Scientist: What surface does this antibody Fv cover on its target, an MIP18 family-like domain-containing protein from Sulfolobaceae?

The target sequence: MGEDLDLIEALSHVIEPESGVPAVKLGLLRIERSEKLRIIYTPPSPFVPPILVIKVAMDIARRIQGAEVIVERYFLGKEINERIKRLGNNGSI

The starting design: VH: EVQLVQSGAEVKKPGSSVKVSCKASGGNYIQLAASWVRQAPGQGLEWMGGINLIQGTPNYAQKFQGRVTITADESTSTAYMELSSLRSEDTAVYYCARLLVPIDNLEQLTMSWGQGTLVTVSS VL: NFMLTQPHSVSESPGKTVTISCTRSSGNIGLHYFYWYQQRPGSAPTTVIYRGDKRPSGVPDRFSGSIDSSSNSASLTISGLKTEDEADYYCQSHDYLKDELVFGGGTKLTVL

Predicted complex (target, then binder):
């Protein structure tokens, strides 16, 4: 549907910092639809510095209004997810 | 404080295999990855591969692809490295190295090293 | 893949300062964590710098690390050299996309 194409287009602007390649092309993003749109970010390895993981996650949150952004399979995932949730609750990106 | 204890030295014949273990104990750490690094006599450190302990996925250096297998047993906190088709050039000390972070300081990602395991390959 | 290049050897007198360089051939050195290891003969390596410029507990403050993004290099600096600092020193970085570790060739430090 047209909303899926718009979503994929918006996510294509989320860039992985080392390679300069869209995170979606690297297979780092997953879209889940249930009661709520969720964008799942899985960092490529445990060696990604947390500040870069936060940068990508916040870039997703800024571009996809109303979506829940979840960092998965990362040792600081819970802390990062709570931080992003608070920023979304404040209504500003 | 975390301790990494490796299995003992081995003497092997060419064409055989060796399996080295590395058990982690002690300390309040999250363990992120286990790597295997070897050092031939008089030579530098050479990464062989590792296993991501968050996802359980191994990754191998291209030089060792097809000869090395790295596994982990979470219930015993033990990682294993098996190297097959041994040659005399595989004579080295094999180190287990773990990427870990203290629970009380999640910014302190550091590498802890096992004592090393000498593997000698001779006929 | 990238390489980390270190000088093969360095030497300096006790009490003086030495700097060991490590240059990354490709990719931005500042986007990856960076480590320095000390290895004395017959011993396992030990970490002297983590995350480019941090010291583990128990490492003297005369050891310091730095990253220079413009030259894509790292430096280990040891001030107030002691004879016990004579060892091999390895830099190490990570390719976080490929989940691979890369070690420099090592630098033999001689304290004369």
């Amino acid at each position: 549907m047209g909303e899926d194409l718009d979503l994929i287009e918006a996510l294509s602007h989320v860039i992985e910092p080392e390679s300069g390649v869209p995170a979606v092309k690297l297979g780092l993003l997953r879209i889940e639809r249930s009661e709520k749109l969720r964008i799942i970010y899985t960092p490529p390895s445990p060696f990604v510095p947390p500040i870069l993981v936060i940068k990508v996650a916040m870039d997703i949150a800024r571009r996809i209004q109303g979506a829940e952004v979840i960092v998965e399979r990362y040792f600081l995932g819970k802390e990062i997810n709570e931080r992003i949730k608070r920023l979304g609750n404040n209504g500003s990106i | 404080e975390v301790q990494l204890v490796q299995s003992g030295a081995e003497v092997k014949k060419p064409g055989s295999s060796v399996k080295v273990s590395c058990k982690a104990s002690g300390g309040n750490y999250i363990q992120l990855a286990a790597s295997w690094v070897r050092q031939a006599p008089g030579q530098g450190l050479e990464w062989m591969g590792g296993i991501n302990l968050i996802q359980g996925t191994p990754n191998y250096a291209q030089k060792f692809q097809g000869r090395v297998t790295i596994t982990a047993d979470e219930s015993t906190s033990t990682a294993y490295m098996e190297l097959s088709s041994l040659r005399s050039e595989d004579t080295a000390v094999y180190y287990c190295a773990r990427l870990l972070v203290p629970i009380d300081n999640l910014e302190q990602l550091t590498m802890s090293w096992g004592q090393g395991t000498l593997v000698t390959v001779s006929s | 893949n990238f390489m980390l290049t270190q000088p093969h050897s360095v030497s300096e007198s006790p009490g003086k300062t030495v700097t060991i360089s490590c240059t990354r051939s490709s990719g931005n050195i500042g986007l990856h964590y960076f480590y320095w290891y000390q290895q004395r003969p017959g011993s396992a390596p030990t970490t002297v710098i983590y995350r480019g410029d941090k010291r583990p507990s128990g490492v003297p403050d005369r050891f310091s690390g730095s990253i220079d993004s413009s030259s894509n290099s790292a430096s280990l600096t040891i001030s107030g050299l002691k004879t016990e600092d004579e060892a091999d020193y390895y830099c190490q970085s990570h390719d976080y996309l490929k989940d691979e570790l890369v070690f420099g060739g090592g630098t033999k430090l001689t304290v004369l």

Colleague: Mostly loops: an acidic stretch, a proline-rich segment bearing a phenylalanine, and a patch of arginine and hydrophobic residues. Every structure and binding outcome here is computed, not measured. HC and LC mark the binder's heavy and light chains, each numbered sequentially.

Scientist: The first trial combines HC V101I, HC L106F and LC G27K. HC Val101 contacts target Phe75, HC Leu106 contacts target Leu76, and LC Gly27 grazes target Glu18. Is this variant a stronger binder?

Colleague: No, it is predicted to be far weaker, with no reliable placement on the target. All three side chains grow, so crowding is possible, but none can be singled out.

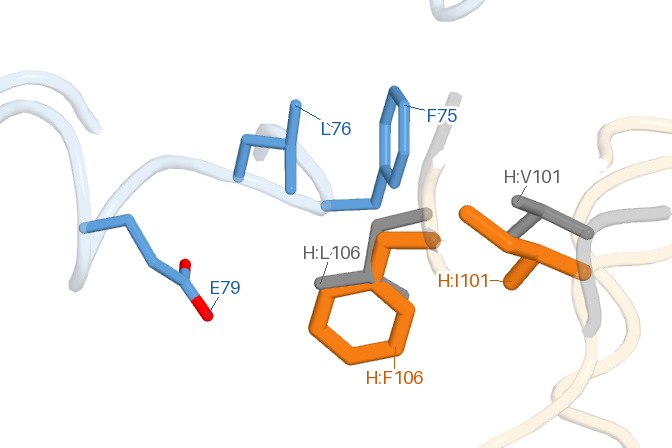
HC L106F and V101I are overlaid on the earlier pose, with old side chains gray, new ones orange, and target Phe75, Leu76 and Glu79 blue. Each close-up shows one of several predicted models, with close polar atoms joined by dashes; the text counts only contacts that most of the models share.

Scientist: LC Y96K replaces a tyrosine that hydrogen-bonds to target Glu16 and the Glu18 backbone while nestling against Pro44, Phe47, Val48, Pro49 and Leu52. Is this version better?

Colleague: No, it is a far poorer binder in the prediction, and its position is uncertain. Lysine could complement the glutamates, but probably cannot replace the ring's broad packing.

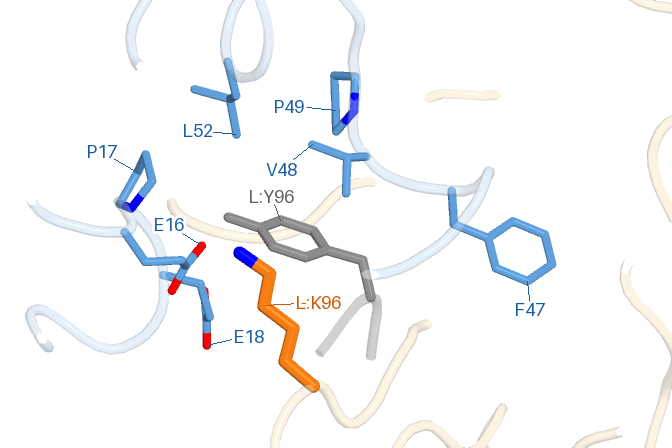
LC Y96K is overlaid on the earlier pose near target Glu16, Glu18 and Phe47.

Scientist: HC Ile30 has no consistent target contact. Would HC I30R make a stronger or weaker candidate?

Colleague: Neither; predicted binding seems equivalent, so isoleucine stays. Arginine hydrogen-bonds to the backbone of target Phe75, while LC Leu97 loses contact with target Glu18, perhaps offsetting that gain.

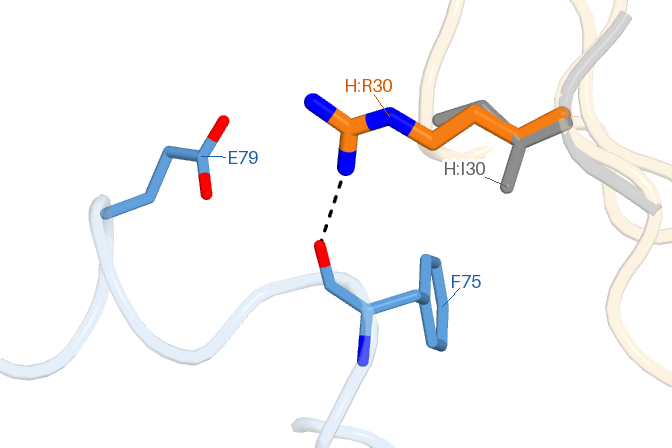
HC I30R is shown with target Phe75 and Glu79.

Scientist: Would you expect LC G27A, L31F and H94M together to help engagement? LC Gly27 skims target Glu18, LC Leu31 meets target Pro17 and Leu52, and LC His94 meets target Phe47.

Colleague: No, they are expected to hinder it greatly. No dependable binding arrangement emerges. The phenylalanine may be too bulky, or methionine a poor substitute for a ring, but their effects are entangled.

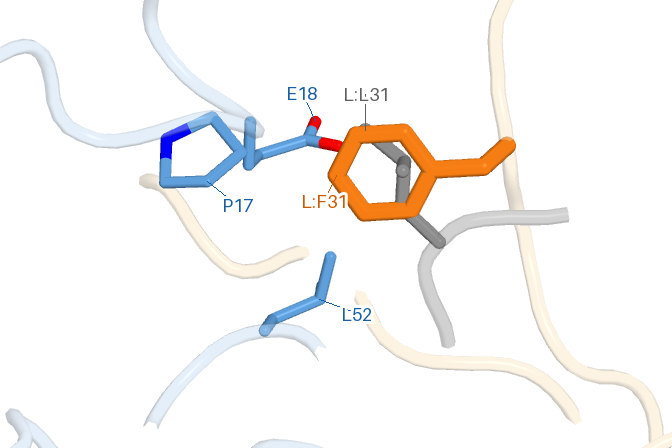
LC L31F is overlaid on the earlier pose beside target Pro17, Glu18 and Leu52.

Scientist: LC Tyr96 spans the target's acidic and proline-rich loops. Would LC Y96R compromise the hold?

Colleague: Yes, the predicted hold weakens, and the new contacts are uncertain. As with lysine, positive charge apparently cannot make up for tyrosine's shape and hydroxyl.

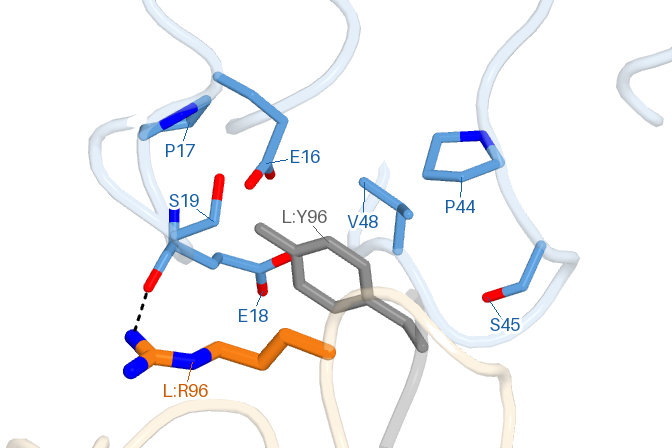
LC Y96R appears among target Glu16, Glu18, Pro44 and Ser45.

Scientist: HC Ile54 rests against target Arg73. What is the net effect of HC I54V?

Colleague: Essentially none is predicted, and it is not carried forward. Valine still reaches that arginine, suggesting that isoleucine's extra carbon is dispensable.

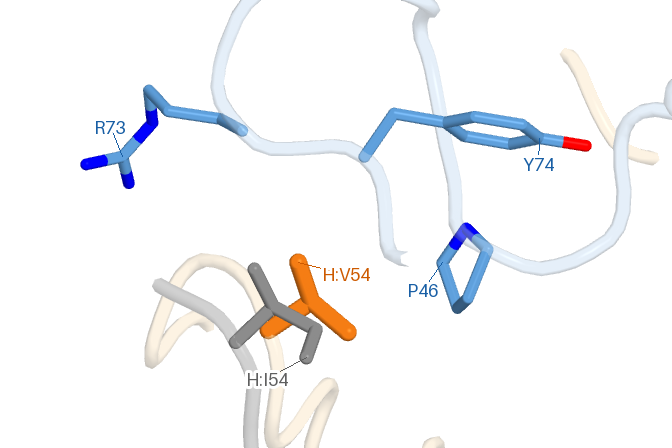
HC I54V is shown with target Pro46, Arg73 and Tyr74.

Scientist: Does HC I54W, at that same contact with target Arg73, give a stronger binder?

Colleague: No, a weaker one by prediction, without a trustworthy pose. Tryptophan can stack on arginine, but this spot seems to suit smaller, branched side chains.

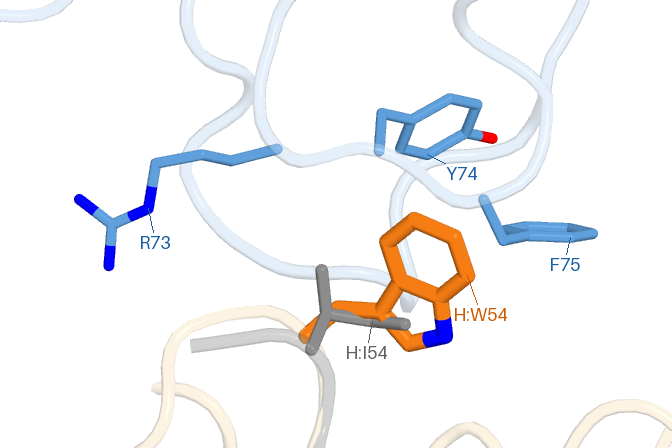
HC I54W appears beside target Arg73, Tyr74 and Phe75.

Scientist: LC Leu97 touches target Glu16, Glu18, Ser19 and Pro44. Is the LC L97I version better?

Colleague: No, it is modelled as far poorer and cannot be placed reliably. The size is unchanged, so branching closer to the backbone may spoil the fit.

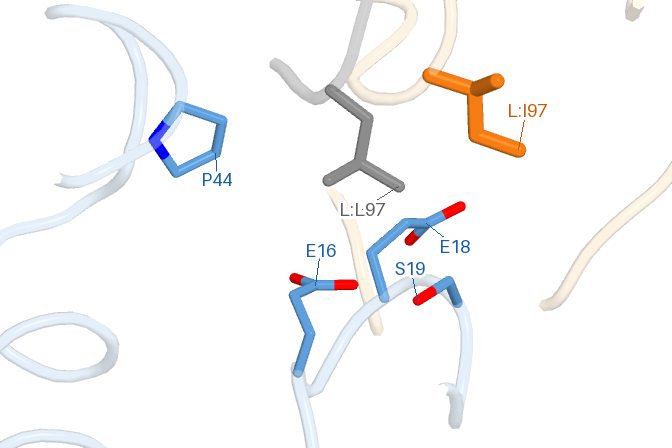
LC L97I is overlaid on the earlier pose with target Glu16, Glu18, Ser19 and Pro44.

Scientist: HC Asn52 lies against target Pro46. Would HC N52M be a stronger or weaker candidate?

Colleague: Weaker, the prediction suggests, with no clear docking position. Methionine may be too long for the space beside that proline.

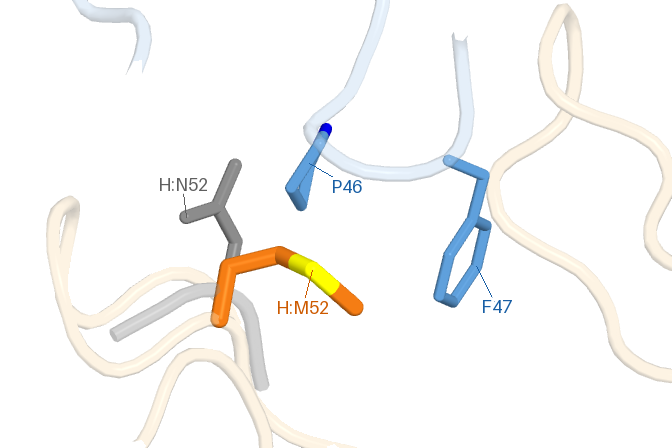
HC N52M is shown with target Pro46 and Phe47.

Scientist: Would you expect HC A33H, N52D and Q55R together to help? The old residues touch target Phe47, Pro46 and Arg73, respectively.

Colleague: Yes, they are predicted to help, and this becomes the working design. HC His33 touches both target Pro46 and Phe47, and HC Asp52 keeps the proline contact. HC Arg55 lies against target Ser45 and Arg73 and hydrogen-bonds to the backbones of Pro43, Pro44 and Arg73. Arginine's several donors suit backbone carbonyls and plausibly tie two loops together, though the credit belongs to the trio.

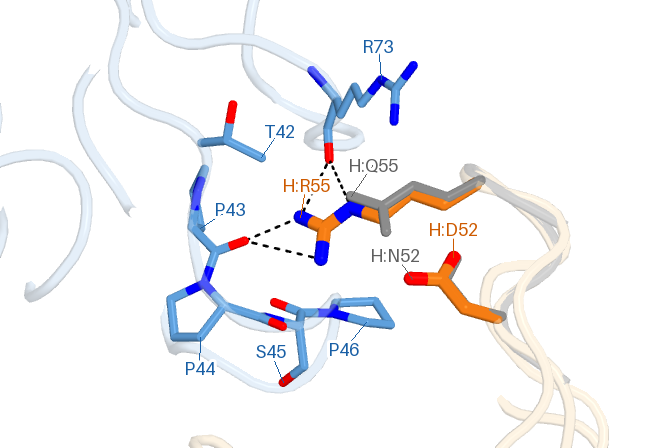
HC Q55R and N52D appear with target Pro43, Pro44, Pro46 and Arg73.

Scientist: Would HC R55Q, HC L106F and LC G27Y compromise the hold? HC Arg55 makes those backbone bonds, HC Leu106 meets target Leu76, and LC Gly27 brushes target Glu18.

Colleague: Yes, the modelled hold loosens. HC Gln55 only rests against target Arg73, HC Phe106 contacts target Leu76 and Glu79, and LC Tyr27 remains peripheral. The lost hydrogen bonds are a likely cause, though not an isolated one.

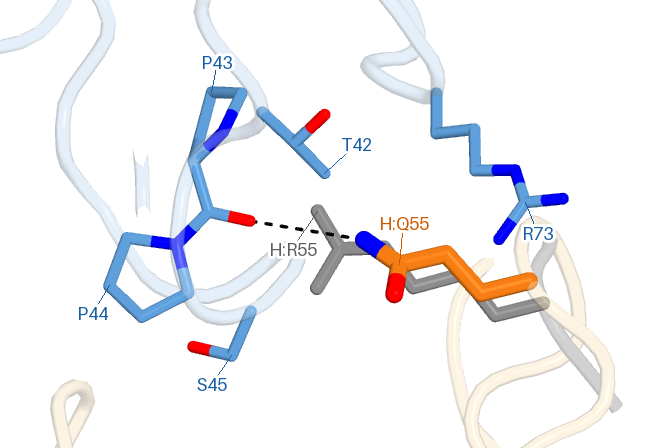
HC R55Q is shown with target Pro43, Pro44 and Arg73.

Scientist: What is the net effect of LC L97I on this working design, where leucine retains its contacts with target Glu16, Glu18, Ser19 and Pro44?

Colleague: A net loss in predicted binding. Isoleucine misses target Glu18 while keeping the others, again suggesting that leucine's shape matters.

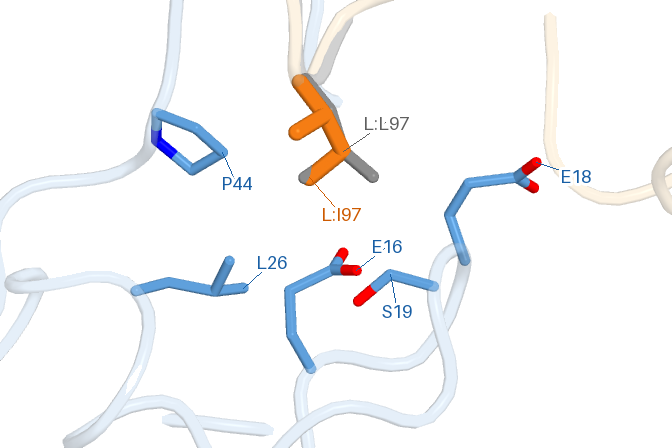
LC L97I appears with target Glu16, Glu18, Ser19 and Pro44.

Scientist: Is a variant with HC L109Q, LC G27K and LC D99L stronger? HC Leu109 contacts target Phe75, LC Gly27 grazes target Glu18, and LC Asp99 contacts target Ser45.

Colleague: No, it is computed to be weaker. HC Gln109 hydrogen-bonds to the target Pro46 backbone, LC Lys27 finds no lasting partner, and LC Leu99 keeps the serine contact. HC Ile30 gains target Phe75, but LC Leu31 loses target Leu52, and hydrogen bonds vanish from HC Arg55 to target Pro44 and from LC His32 to target Glu18. The interface may have shifted unfavorably.

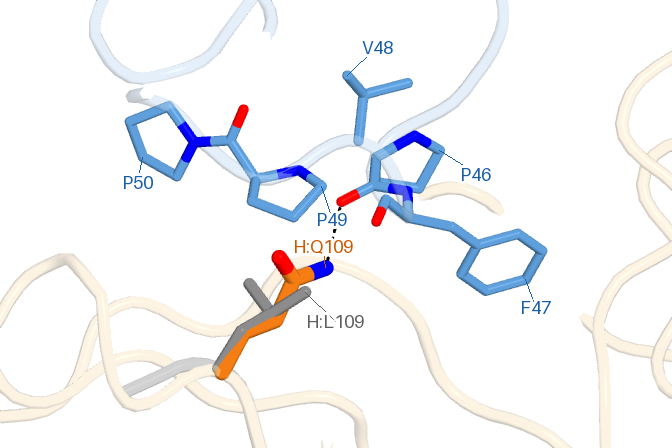
HC L109Q is shown near target Pro46 and Phe47, with the old binder overlaid on the new pose.

Scientist: HC Asp52 sits against target Pro46. Is the HC D52K version better?

Colleague: No, it is predicted to be far poorer, with no credible pose. Together with methionine's result, that suggests a short side chain fits best; reversing the charge may also hurt.

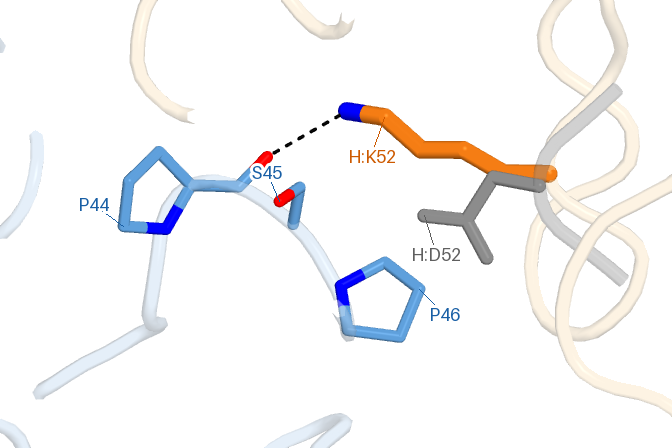
HC D52K appears beside target Pro44, Ser45 and Pro46.

Scientist: HC His33 touches target Pro46 and Phe47. Would HC H33D be stronger or weaker?

Colleague: Far weaker, it seems from the prediction, and its contacts are unresolved. Burying a carboxylate against those nonpolar rings is probably costly.

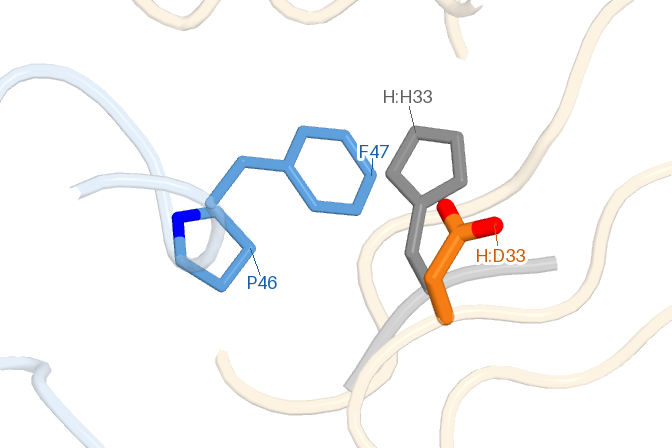
HC H33D is shown with target Pro46 and Phe47.

Scientist: Would you expect LC Y96T to help, replacing the tyrosine that bridges the target's acidic and proline-rich loops?

Colleague: No, it is expected to hinder engagement. Threonine hydrogen-bonds to target Glu18, but LC His32 loses its bond to that glutamate and LC Leu97 its contact. The ring's packing is gone, a likely problem for all three replacements.

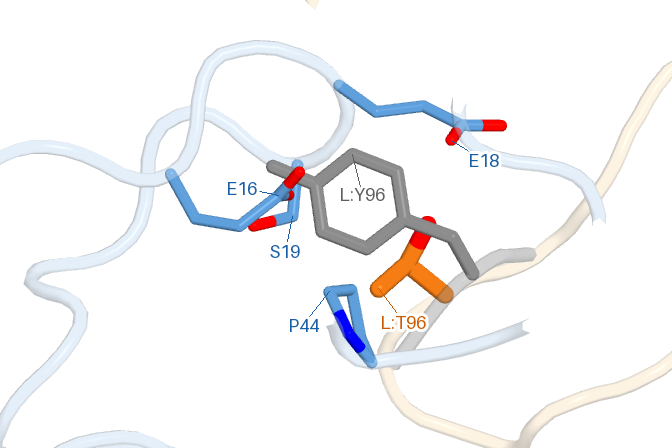
LC Y96T is shown near target Glu16, Glu18 and Pro44, with the old binder overlaid on the new pose.

Scientist: HC Ile30 still lacks a steady partner in the working design. Would HC I30R compromise the hold here?

Colleague: Unlikely; the predicted hold tightens, and the mutation joins the working design. Arginine again bonds to the target Phe75 backbone, but now also forms a salt bridge with target Glu79. That pairing may explain the gain, perhaps enabled by the three mutations adopted earlier.

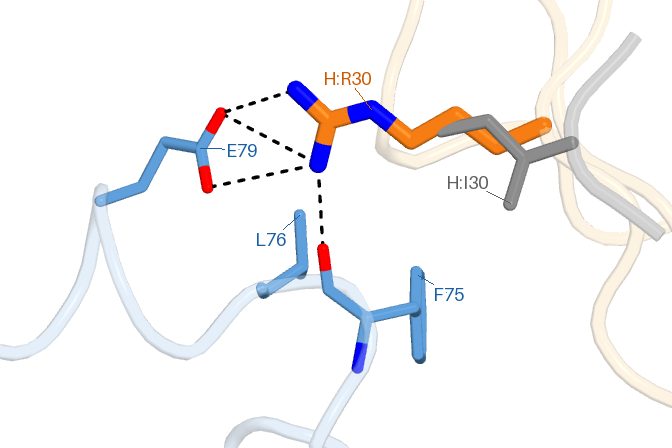
HC I30R appears with target Phe75, Leu76 and Glu79.

Scientist: What is the net effect of HC H33T, HC R55W and LC L97Y? HC His33 contacts target Phe47, HC Arg55 bonds to the target backbone, and LC Leu97 meets the acidic loop and target Pro44.

Colleague: A large predicted loss, with no reliable pose. Tryptophan cannot reproduce arginine's hydrogen bonding, though either other mutation could contribute.

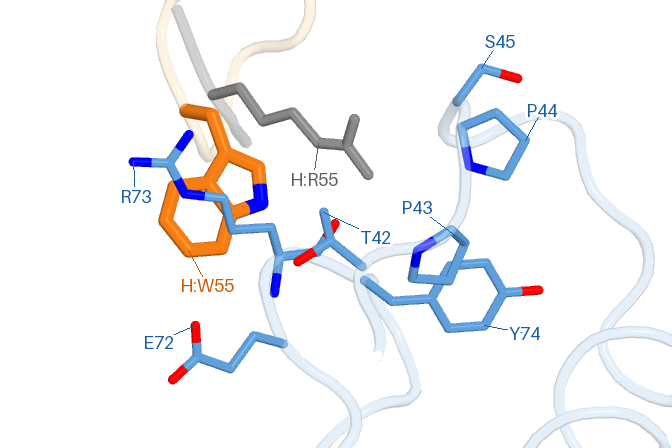
HC R55W is overlaid on the earlier pose near target Pro43, Pro44 and Arg73.

Scientist: Which design is best overall?

Colleague: The one carrying HC I30R, A33H, N52D and Q55R. It is predicted to bind far better than the start, with moderate confidence in its interface.

Its sequence: VH: EVQLVQSGAEVKKPGSSVKVSCKASGGNYRQLHASWVRQAPGQGLEWMGGIDLIRGTPNYAQKFQGRVTITADESTSTAYMELSSLRSEDTAVYYCARLLVPIDNLEQLTMSWGQGTLVTVSS VL: NFMLTQPHSVSESPGKTVTISCTRSSGNIGLHYFYWYQQRPGSAPTTVIYRGDKRPSGVPDRFSGSIDSSSNSASLTISGLKTEDEADYYCQSHDYLKDELVFGGGTKLTVL

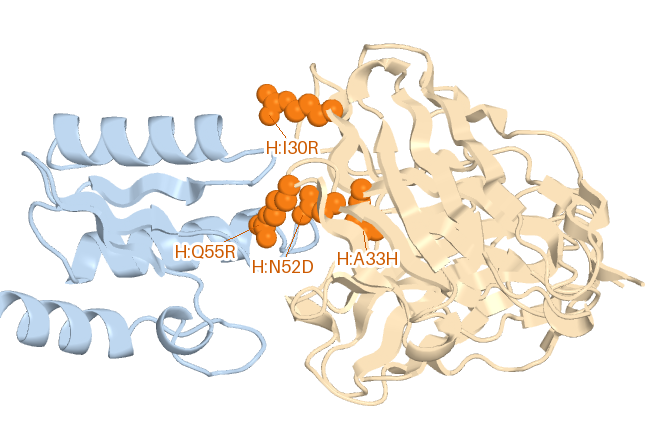
The final complex shows the target pale blue, the binder pale orange, and side chains that differ from the start as orange spheres.

Scientist: What does this target want from a binder?

Colleague: The predictions favor LC Tyr96 and Leu97 between the target's acidic and proline-rich loops, HC His33 against target Phe47, and a short polar residue at HC position 52 beside target Pro46. They favor arginine where it has specific partners: backbone carbonyls for HC Arg55, and target Glu79 and the Phe75 backbone for HC Arg30. Isoleucine or valine suits HC position 54.

They disfavor long side chains at HC position 52, aspartate at HC 33, tryptophan at HC 54, isoleucine at LC 97, and trading the ring of LC Tyr96 for a small or positive side chain, even with glutamates nearby.